Target, a DUF2442 domain-containing protein from the Terrabacteria group: MLQPKIKKVVPLKDYKLLLSYETGENKVFAVKPYIAGNWYGELRDISYFKTVHLIPDGTGIAWTNGQDIAPHELYEQSSPL

Starting antibody Fv, with heavy (HC) and light (LC) chains each numbered sequentially: VH: QVQLQQSDAELVKPGASVKISCKASGYNFTGGLMHWVKQKPEQGLEWIGYIRPRYGYTKYNEKFKGKATLTADKSSSTAYMQLNSLTSEDSAVYFCKMPKYEYWGQGTTLTVSS VL: DIVMTQSQKFMSTSLGNRVSVTCKASQNVSRMVAWFQQKPGQSPKTLIYSASNRASGVPDRFTGSGSGTDFTLTINNVQSEDLAEYFCQQTLSETKTFGGGTKLEIK

The predicted pose of the binder on its target:
């Protein structure tokens, strides 16, 4: 099942992301549970965390060094604003 | 065990093109990035760009736009870098690098000679 | 582009000594700096990521420090196998950039 496309991602305090979907939905996703080990541990750096951006065509998000989170996890595990 | 195996050294003439390969094993190829780095003797290291194999998305250092083209074949877990319109300035060792597990390929030496 | 400057191109030391390799960024890169070791004839090897975290398999005698613009790789109790060139890299911006390198010689 395809998730809706993401129009905008905004980094928030406490390692959260505001996700704005093309459906008009606004959802908040908690990244903190993912921040472990050497790969995702880089996200602990706030300046780096703020580099989050959309994958082209709104199919997902990523950080500049390559970390991403599966689109279905973003949609299913986020909370309505 | 993660491994990055690059193609053999190349000796080519100016004006030609070359395609260097980097075969990944021991991890999920589509779940990471593949970076490419150039090293000339006495000049250090230059970042060329990366490809994200899952989406085919690429990002290039401005210096290498038009010179380098990055591609990936998910079915063979292989990343490629094509270098066009070769000159002596392209003679270098080229590395692929996978940052998720901090692995570097063994390097591919390119010699451009008339 | 963020310029990474390693002001010393060469350093010489003796076995057992402590040596510090420095790296300065042209703008704030937070803690997003990596250090690499390249022994003659070999591929680079990651020593440090995120300024101070040792990569897997790297001995405790290698330590990294700094944030913002000033970064240091410290090698304690220098061993003969530490003969290498050492590079810093900033990994905050999209265009990654390396320092010019510091060659460590052991007398």
């Amino acid at each position: 099942m395809l998730q809706p496309k993401i129009k905008k991602v905004v980094p928030l305090k406490d390692y959260k992301l505001l996700l704005s979907y093309e459906t008009g939905e606004n959802k908040v996703f908690a990244v903190k549970p993912y921040i472990a080990g050497n790969w995702y541990g880089e996200l602990r750096d706030i300046s780096y965390f703020k580099t989050v951006h959309l994958i082209p065509d709104g199919t997902g998000i990523a950080w500049t060094n390559g970390q991403d989170i599966a689109p279905h996890e973003l949609y299913e595990q986020s909370s309505p604003l | 065990q993660v491994q990055l195996q690059q193609s053999d050294a190349e000796l080519v003439k100016p004006g030609a093109s070359v395609k260097i390969s980097c075969k990944a094993s021991g991890y999920n190829f589509t779940g990471g990035l593949m970076h490419w780095v150039k090293q000339k003797p006495e000049q250090g290291l230059e970042w060329i760009g990366y490809i994200r194999p899952r989406y085919g998305y690429t990002k290039y250092n401005e210096k290498f736009k038009g010179k380098a083209t990055l591609t990936a074949d998910k079915s063979s877990s292989t990343a490629y870098m094509q270098l066009n319109s070769l000159t002596s300035e392209d003679s270098a060792v080229y590395f692929c690098k996978m940052p998720k597990y901090e692995y570097w390929g063994q390097g591919t030496t390119l010699t451009v000679s008339s | 582009d963020i310029v990474m400057t390693q002001s010393q191109k060469f350093m010489s030391t003796s076995l057992g000594n402590r040596v510090s390799v420095t790296c300065k960024a042209s703008q704030n890169v937070s803690r997003m700096v990596a250090w690499f070791q390249q022994k003659p004839g070999q591929s680079p090897k990651t020593l440090i990521y995120s300024a101070s975290n040792r990569a897997s398999g790297v001995p405790d005698r290698f330590t990294g420090s700094g944030s913002g613009t000033d970064f240091t790789l410290t090698i304690n109790n220098v061993q003969s196998e530490d003969l290498a060139e050492y590079f810093c890299q900033q990994t905050l911006s999209e265009t990654k950039t390396f320092g010019g390198g510091t060659k460590l010689e052991i007398k």

All structures and binding effects here are predictions; none has been measured.

## Variant 1

HC L33N, R52F and P99S, one in each heavy CDR, give a better predicted binder that becomes the parent sequence. HC Asn33 trades packing for hydrogen bonds to the target's Thr64 and Asn65 backbone, and HC Ser99 also bonds to the Asn65 backbone. HC Phe52 gives up a salt bridge to target Asp68 and a bond to Gly66, but packs against both and Ala62. HC Tyr55 now bonds to Asp68. Satisfying the loop's backbone plausibly helps, though no replacement is isolated.

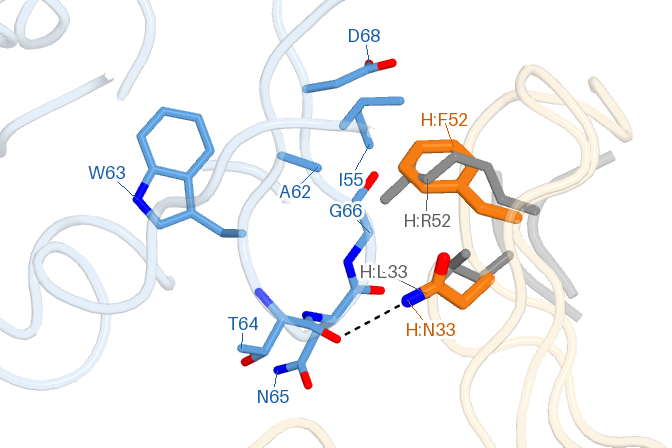
HC R52F and L33N beside target Ala62, Thr64, Asn65, Gly66 and Asp68, with old side chains gray, new ones orange and the target blue. Only one of the repeated predictions is pictured each time, with dashes for its possible hydrogen bonds; the text goes by what most predictions agree on, which may be fewer bonds.

## Variant 2

HC G31R (CDR-H1) with Y57S (CDR-H2) leaves predicted binding about level, so the parent stays. HC Arg31 adds a hydrogen bond to target Tyr40 and a salt bridge to Asp68, while HC Ser57 loses His53 and Ile55, keeping only Pro56. Gain and loss may cancel.

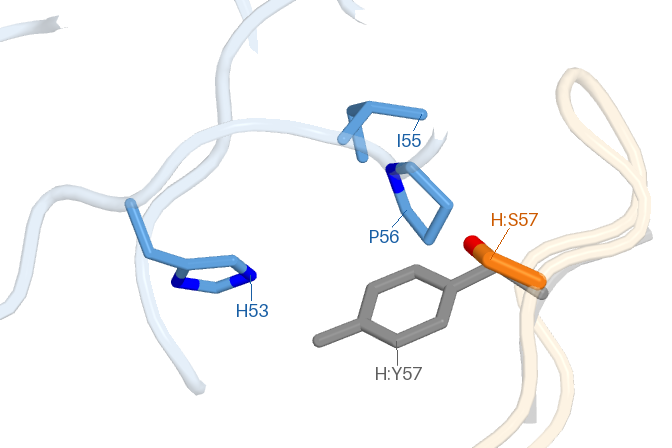
HC Y57S near target His53, Ile55 and Pro56.

## Variant 3

The calculation strongly disfavors HC Y50N (CDR-H2) with K100D (CDR-H3). In the parent, HC Tyr50 grazes target Thr64 and HC Lys100 lies against Trp39. The variant cannot be placed reliably, but reversing a charge near acidic target Glu42 could be costly.

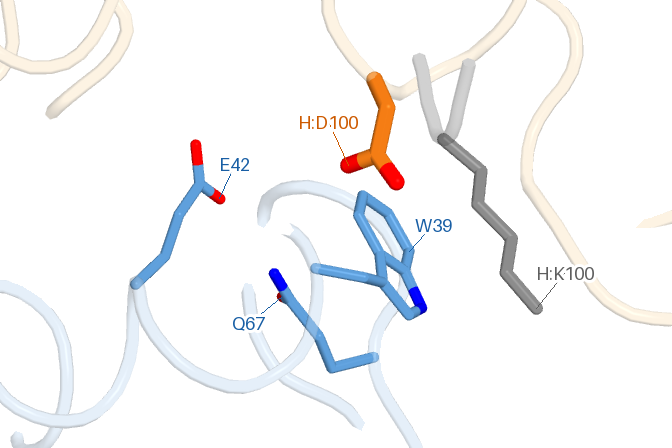
HC K100D overlaid on the parent's pose, near target Trp39 and Glu42.

## Variant 4

HC G31S (CDR-H1) with LC T95I (CDR-L3) is favored by the calculation and becomes the parent sequence. HC Ser31 only brushes target Trp39, as glycine did, and LC position 95 makes no lasting contact either way. The contacts do not explain the gain.

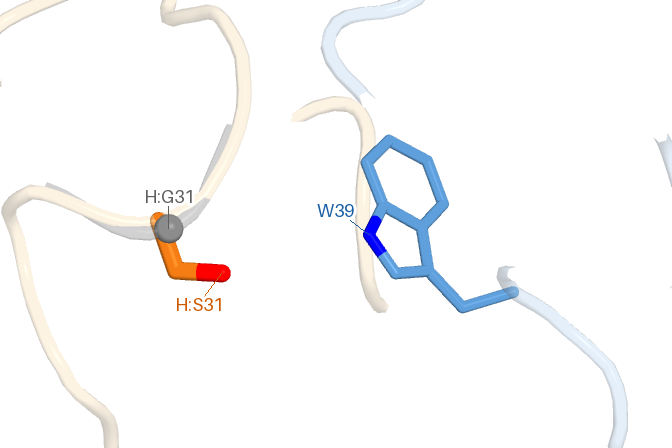
HC G31S beside target Trp39.

## Variant 5

With HC S31N (CDR-H1) and R54W (CDR-H2), the model makes binding much less likely. Neither new side chain holds a target contact, and the salt bridge from HC Arg54 to target Asp68 disappears. HC Glu102 also sits close to target Glu42. Lost attraction and added repulsion probably both count.

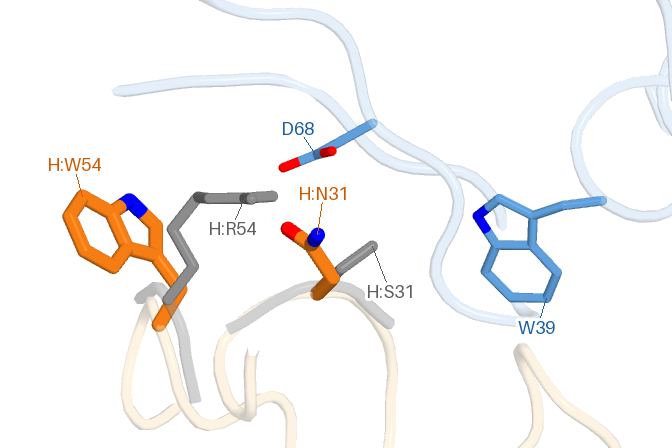
HC R54W and S31N near target Trp39 and Asp68.

## Variant 6

HC Y57L and K100T with LC T91G make a far poorer predicted binder. In the parent, HC Tyr57 touches target Pro56, HC Lys100 meets Trp39, and the backbone of LC Thr91 (CDR-L3) bonds to Asn65. No dependable pose emerges to show which change matters.

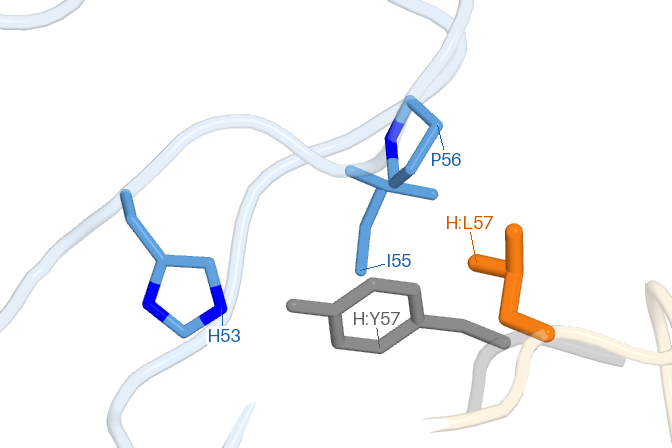
HC Y57L overlaid on the parent's pose, near target His53, Ile55 and Pro56.

## Variant 7

HC N33L, S99A and K100N are heavily disfavored by the calculation. Leucine and alanine still pack, but their side chains cannot hydrogen-bond to the target's Thr64 and Asn65 backbone. HC Asn100 keeps the Trp39 contact without lysine's charge. Packing alone appears insufficient here.

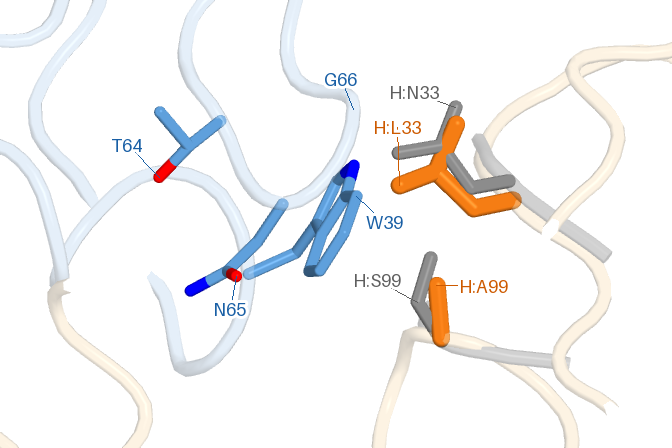
HC N33L and S99A near target Trp39, Thr64, Asn65 and Gly66.

## Variant 8

By the model, HC F52Q and K100I with LC S50E (CDR-L2) are far less likely to bind. The pose is uncertain, but the ring covering target Ala62, Gly66 and Asp68 is gone. Removing a lysine and adding an acid where LC Ser50 skirted target Glu42 may also suit this acidic patch badly.

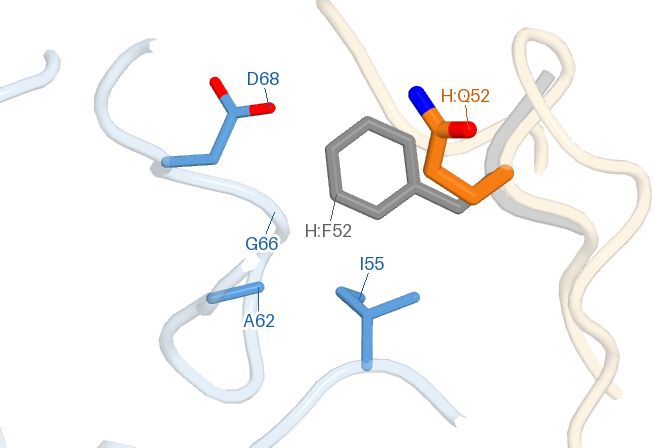
HC F52Q overlaid on the parent's pose, near target Ile55, Ala62, Gly66 and Asp68.

## Variant 9

HC F52M with LC Y49H and E94Q yields a better predicted binder, the new parent sequence. Flexible HC Met52 exchanges target Asp68 for hydrophobic Ile55, keeping Ala62 and Gly66. In the framework, LC His49 still touches target Asn38 but loses a hydrogen bond. LC Gln94 (CDR-L3) keeps target Thr64 and adds His53, which HC Tyr57 also meets. Better nonpolar packing and one less acid may share the credit.

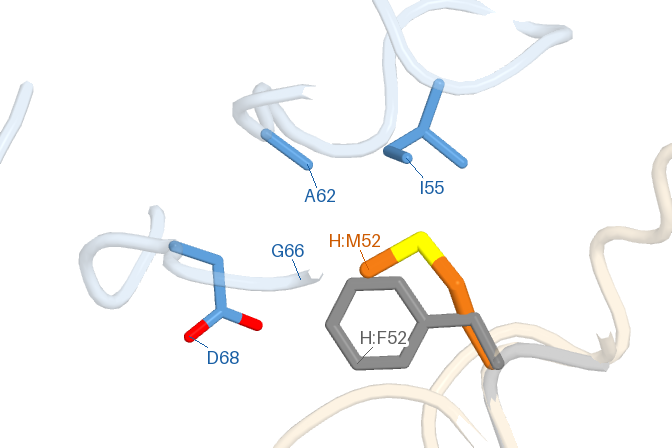
HC F52M among target Ile55, Ala62, Gly66 and Asp68.

## Variant 10

The calculation disfavors HC Y55F (CDR-H2) with LC K96R (CDR-L3). Phenylalanine still packs but lacks the hydroxyl that bonded to target Asp68, a plausible cause. Arginine preserves lysine's bonds to target Thr64 and Asn65, while LC Met32 loses Glu42 and Asp45.

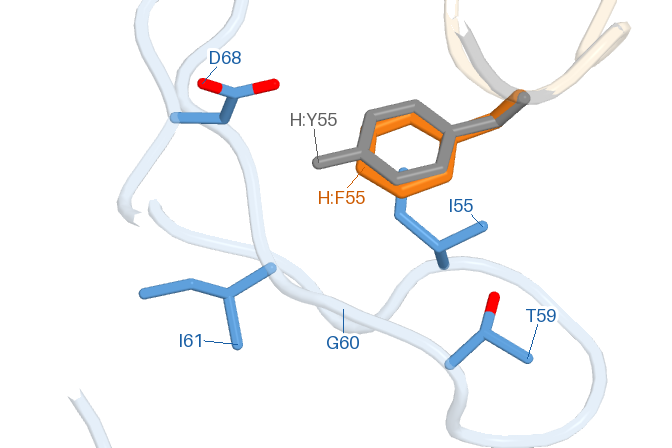
HC Y55F beside target Ile55, Gly60 and Asp68.

## Variant 11

HC Y57V and S99D with LC R31K (CDR-L1) give a poorer predicted binder. HC Val57 loses target His53, and HC Asp99 forfeits the Asn65 backbone bond while bringing negative charge toward an acidic surface. A new backbone bond from LC Lys31 to target Asp45 apparently cannot compensate.

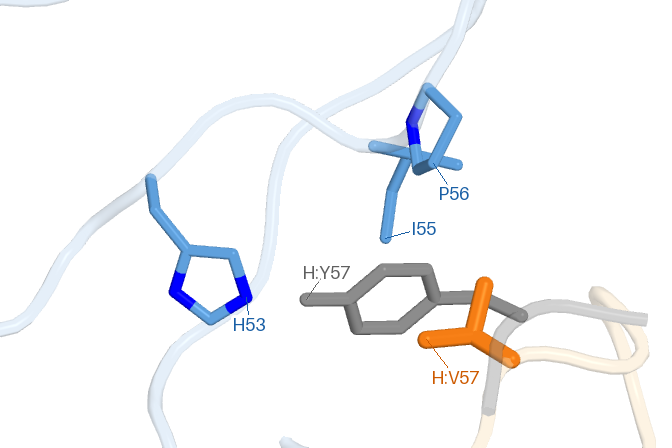
HC Y57V near target His53, Ile55 and Pro56.

## Variant 12

HC N33Q and M52Y with LC H49Y make little difference to the calculation, and the parent stays. HC Gln33 keeps only the Thr64 backbone bond to the target. HC Tyr52 trades Ile55 and Ala62 packing for bonds to target Gly66 and Asp68, and LC Tyr49 regains its Asn38 bond. These exchanges seem to balance.

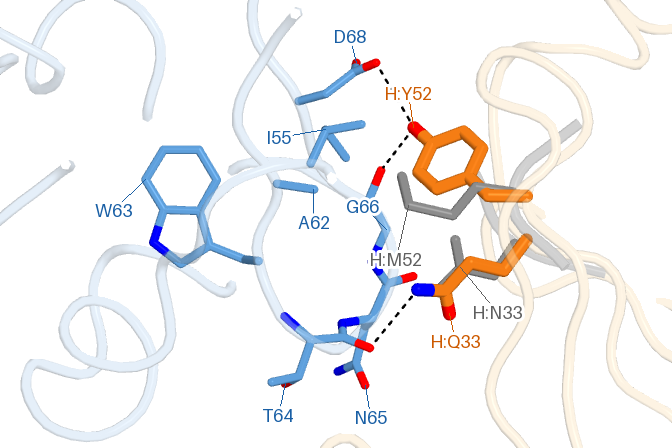
HC N33Q and M52Y beside target Ile55, Ala62, Thr64, Gly66 and Asp68.

## Variant 13

HC Y57R with LC T91I is much less likely to bind, by the model. HC Arg57 bonds to target His53 and still touches Pro56, and LC Ile91 retains the backbone bond to Asn65. However, HC Met52 loses target Ala62 and Gly66, and HC Tyr55 stops packing on Asp68, suggesting a disturbed fit nearby.

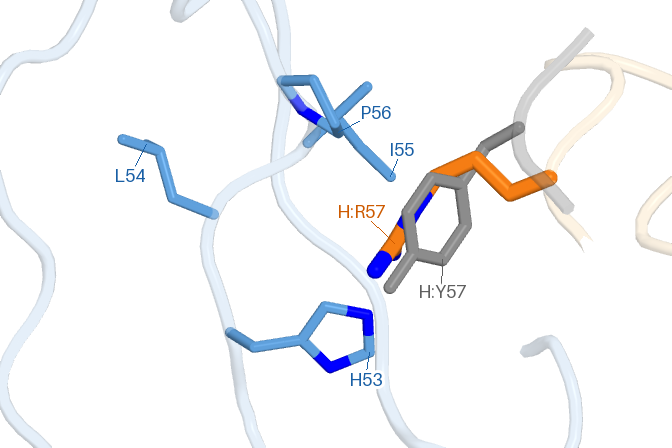
HC Y57R near target His53, Ile55 and Pro56.

## Variant 14

HC N33Y with Y55H is disfavored by the calculation. HC Tyr33 replaces two backbone bonds with packing and one bond to target Trp63, and its bulk may be what draws HC Met52 off Ala62 and Gly66. HC His55 keeps target Ile55 but loses Asp68.

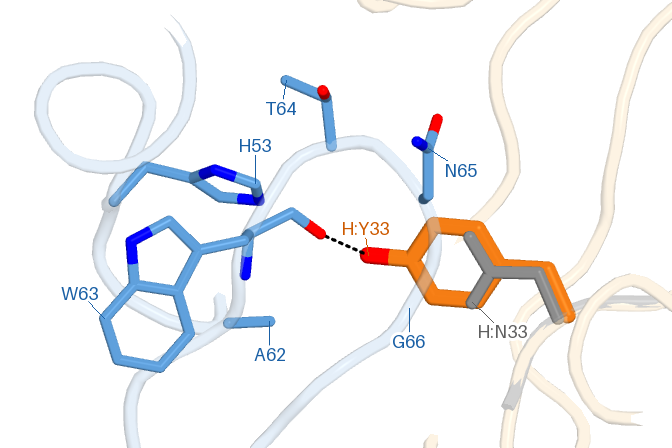
HC N33Y beside target Trp63, Thr64, Asn65 and Gly66.

## Variant 15

Predicted binding hardly moves with HC S99K plus LC S50M and S93A, so the parent stays. HC Lys99 forms a salt bridge with target Glu42, which LC Met50 also touches, while LC position 93 (CDR-L3) remains peripheral. Losing the backbone bonds from HC Ser99 to target Asn65 and HC Asn33 to Thr64 may offset this.

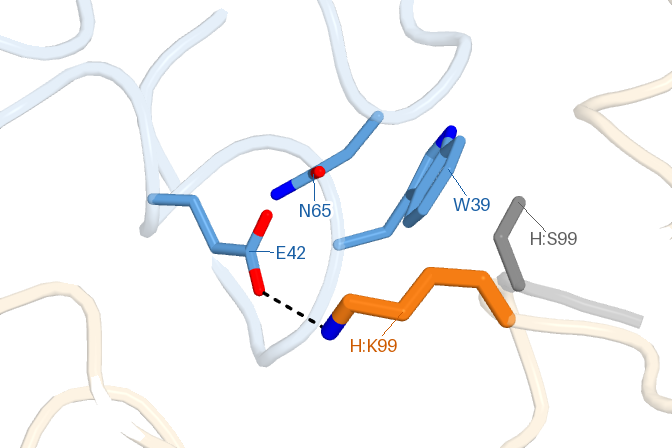
HC S99K near target Trp39, Glu42 and Asn65.

## Variant 16

LC R31F, M32N and K96T bind about as well as the parent, by the model, and are not kept. LC Phe31, like arginine, only grazes target Asp45. LC Asn32 (CDR-L1) bonds to Asp45 and keeps Tyr48 but loses Glu42. LC Thr96 drops both bonds to target Thr64 and Asn65, so these seem dispensable in this combination.

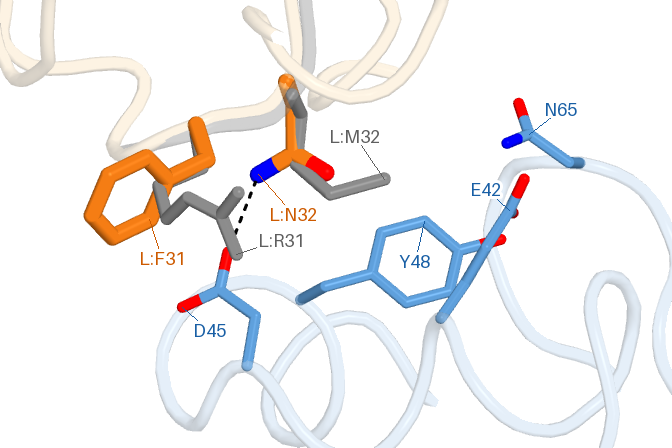
LC M32N and R31F near target Glu42, Asp45 and Tyr48.

## What the target wants

The best design is variant 9, a far better predicted binder than the start, with a confidently modelled interface. It carries HC G31S, L33N, R52M and P99S, and LC Y49H, E94Q and T95I.

Final sequence: VH: QVQLQQSDAELVKPGASVKISCKASGYNFTSGNMHWVKQKPEQGLEWIGYIMPRYGYTKYNEKFKGKATLTADKSSSTAYMQLNSLTSEDSAVYFCKMSKYEYWGQGTTLTVSS VL: DIVMTQSQKFMSTSLGNRVSVTCKASQNVSRMVAWFQQKPGQSPKTLIHSASNRASGVPDRFTGSGSGTDFTLTINNVQSEDLAEYFCQQTLSQIKTFGGGTKLEIK

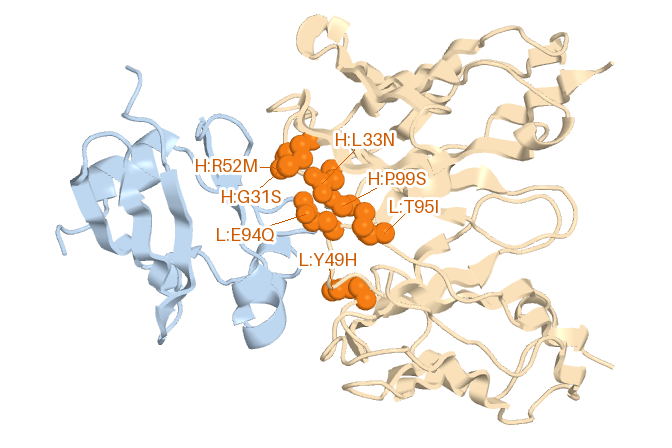
The final complex, with the target pale blue, the binder pale orange and changed side chains as orange spheres.

The predictions favor small polar side chains, HC Asn33 and Ser99, that hydrogen-bond to the target's Thr64 and Asn65 backbone. Beside them, methionine or an aromatic residue at HC 52 covers target Gly66, with methionine also reaching Ile55 and Ala62. Target Asp68 is best served by a salt bridge from HC Arg54 and the hydroxyl of HC Tyr55. HC Tyr57 and LC Gln94 meet target His53, while LC Met32 and Leu92 pack around Tyr48.

Keep HC Lys100 against target Trp39 and LC Thr91 at Asn65: every variant replacing either is strongly disfavored, though always alongside other replacements. The predictions also argue against new acids near target Glu42, hydrophobic residues at HC 33, and giving up the polar partners of Asp68.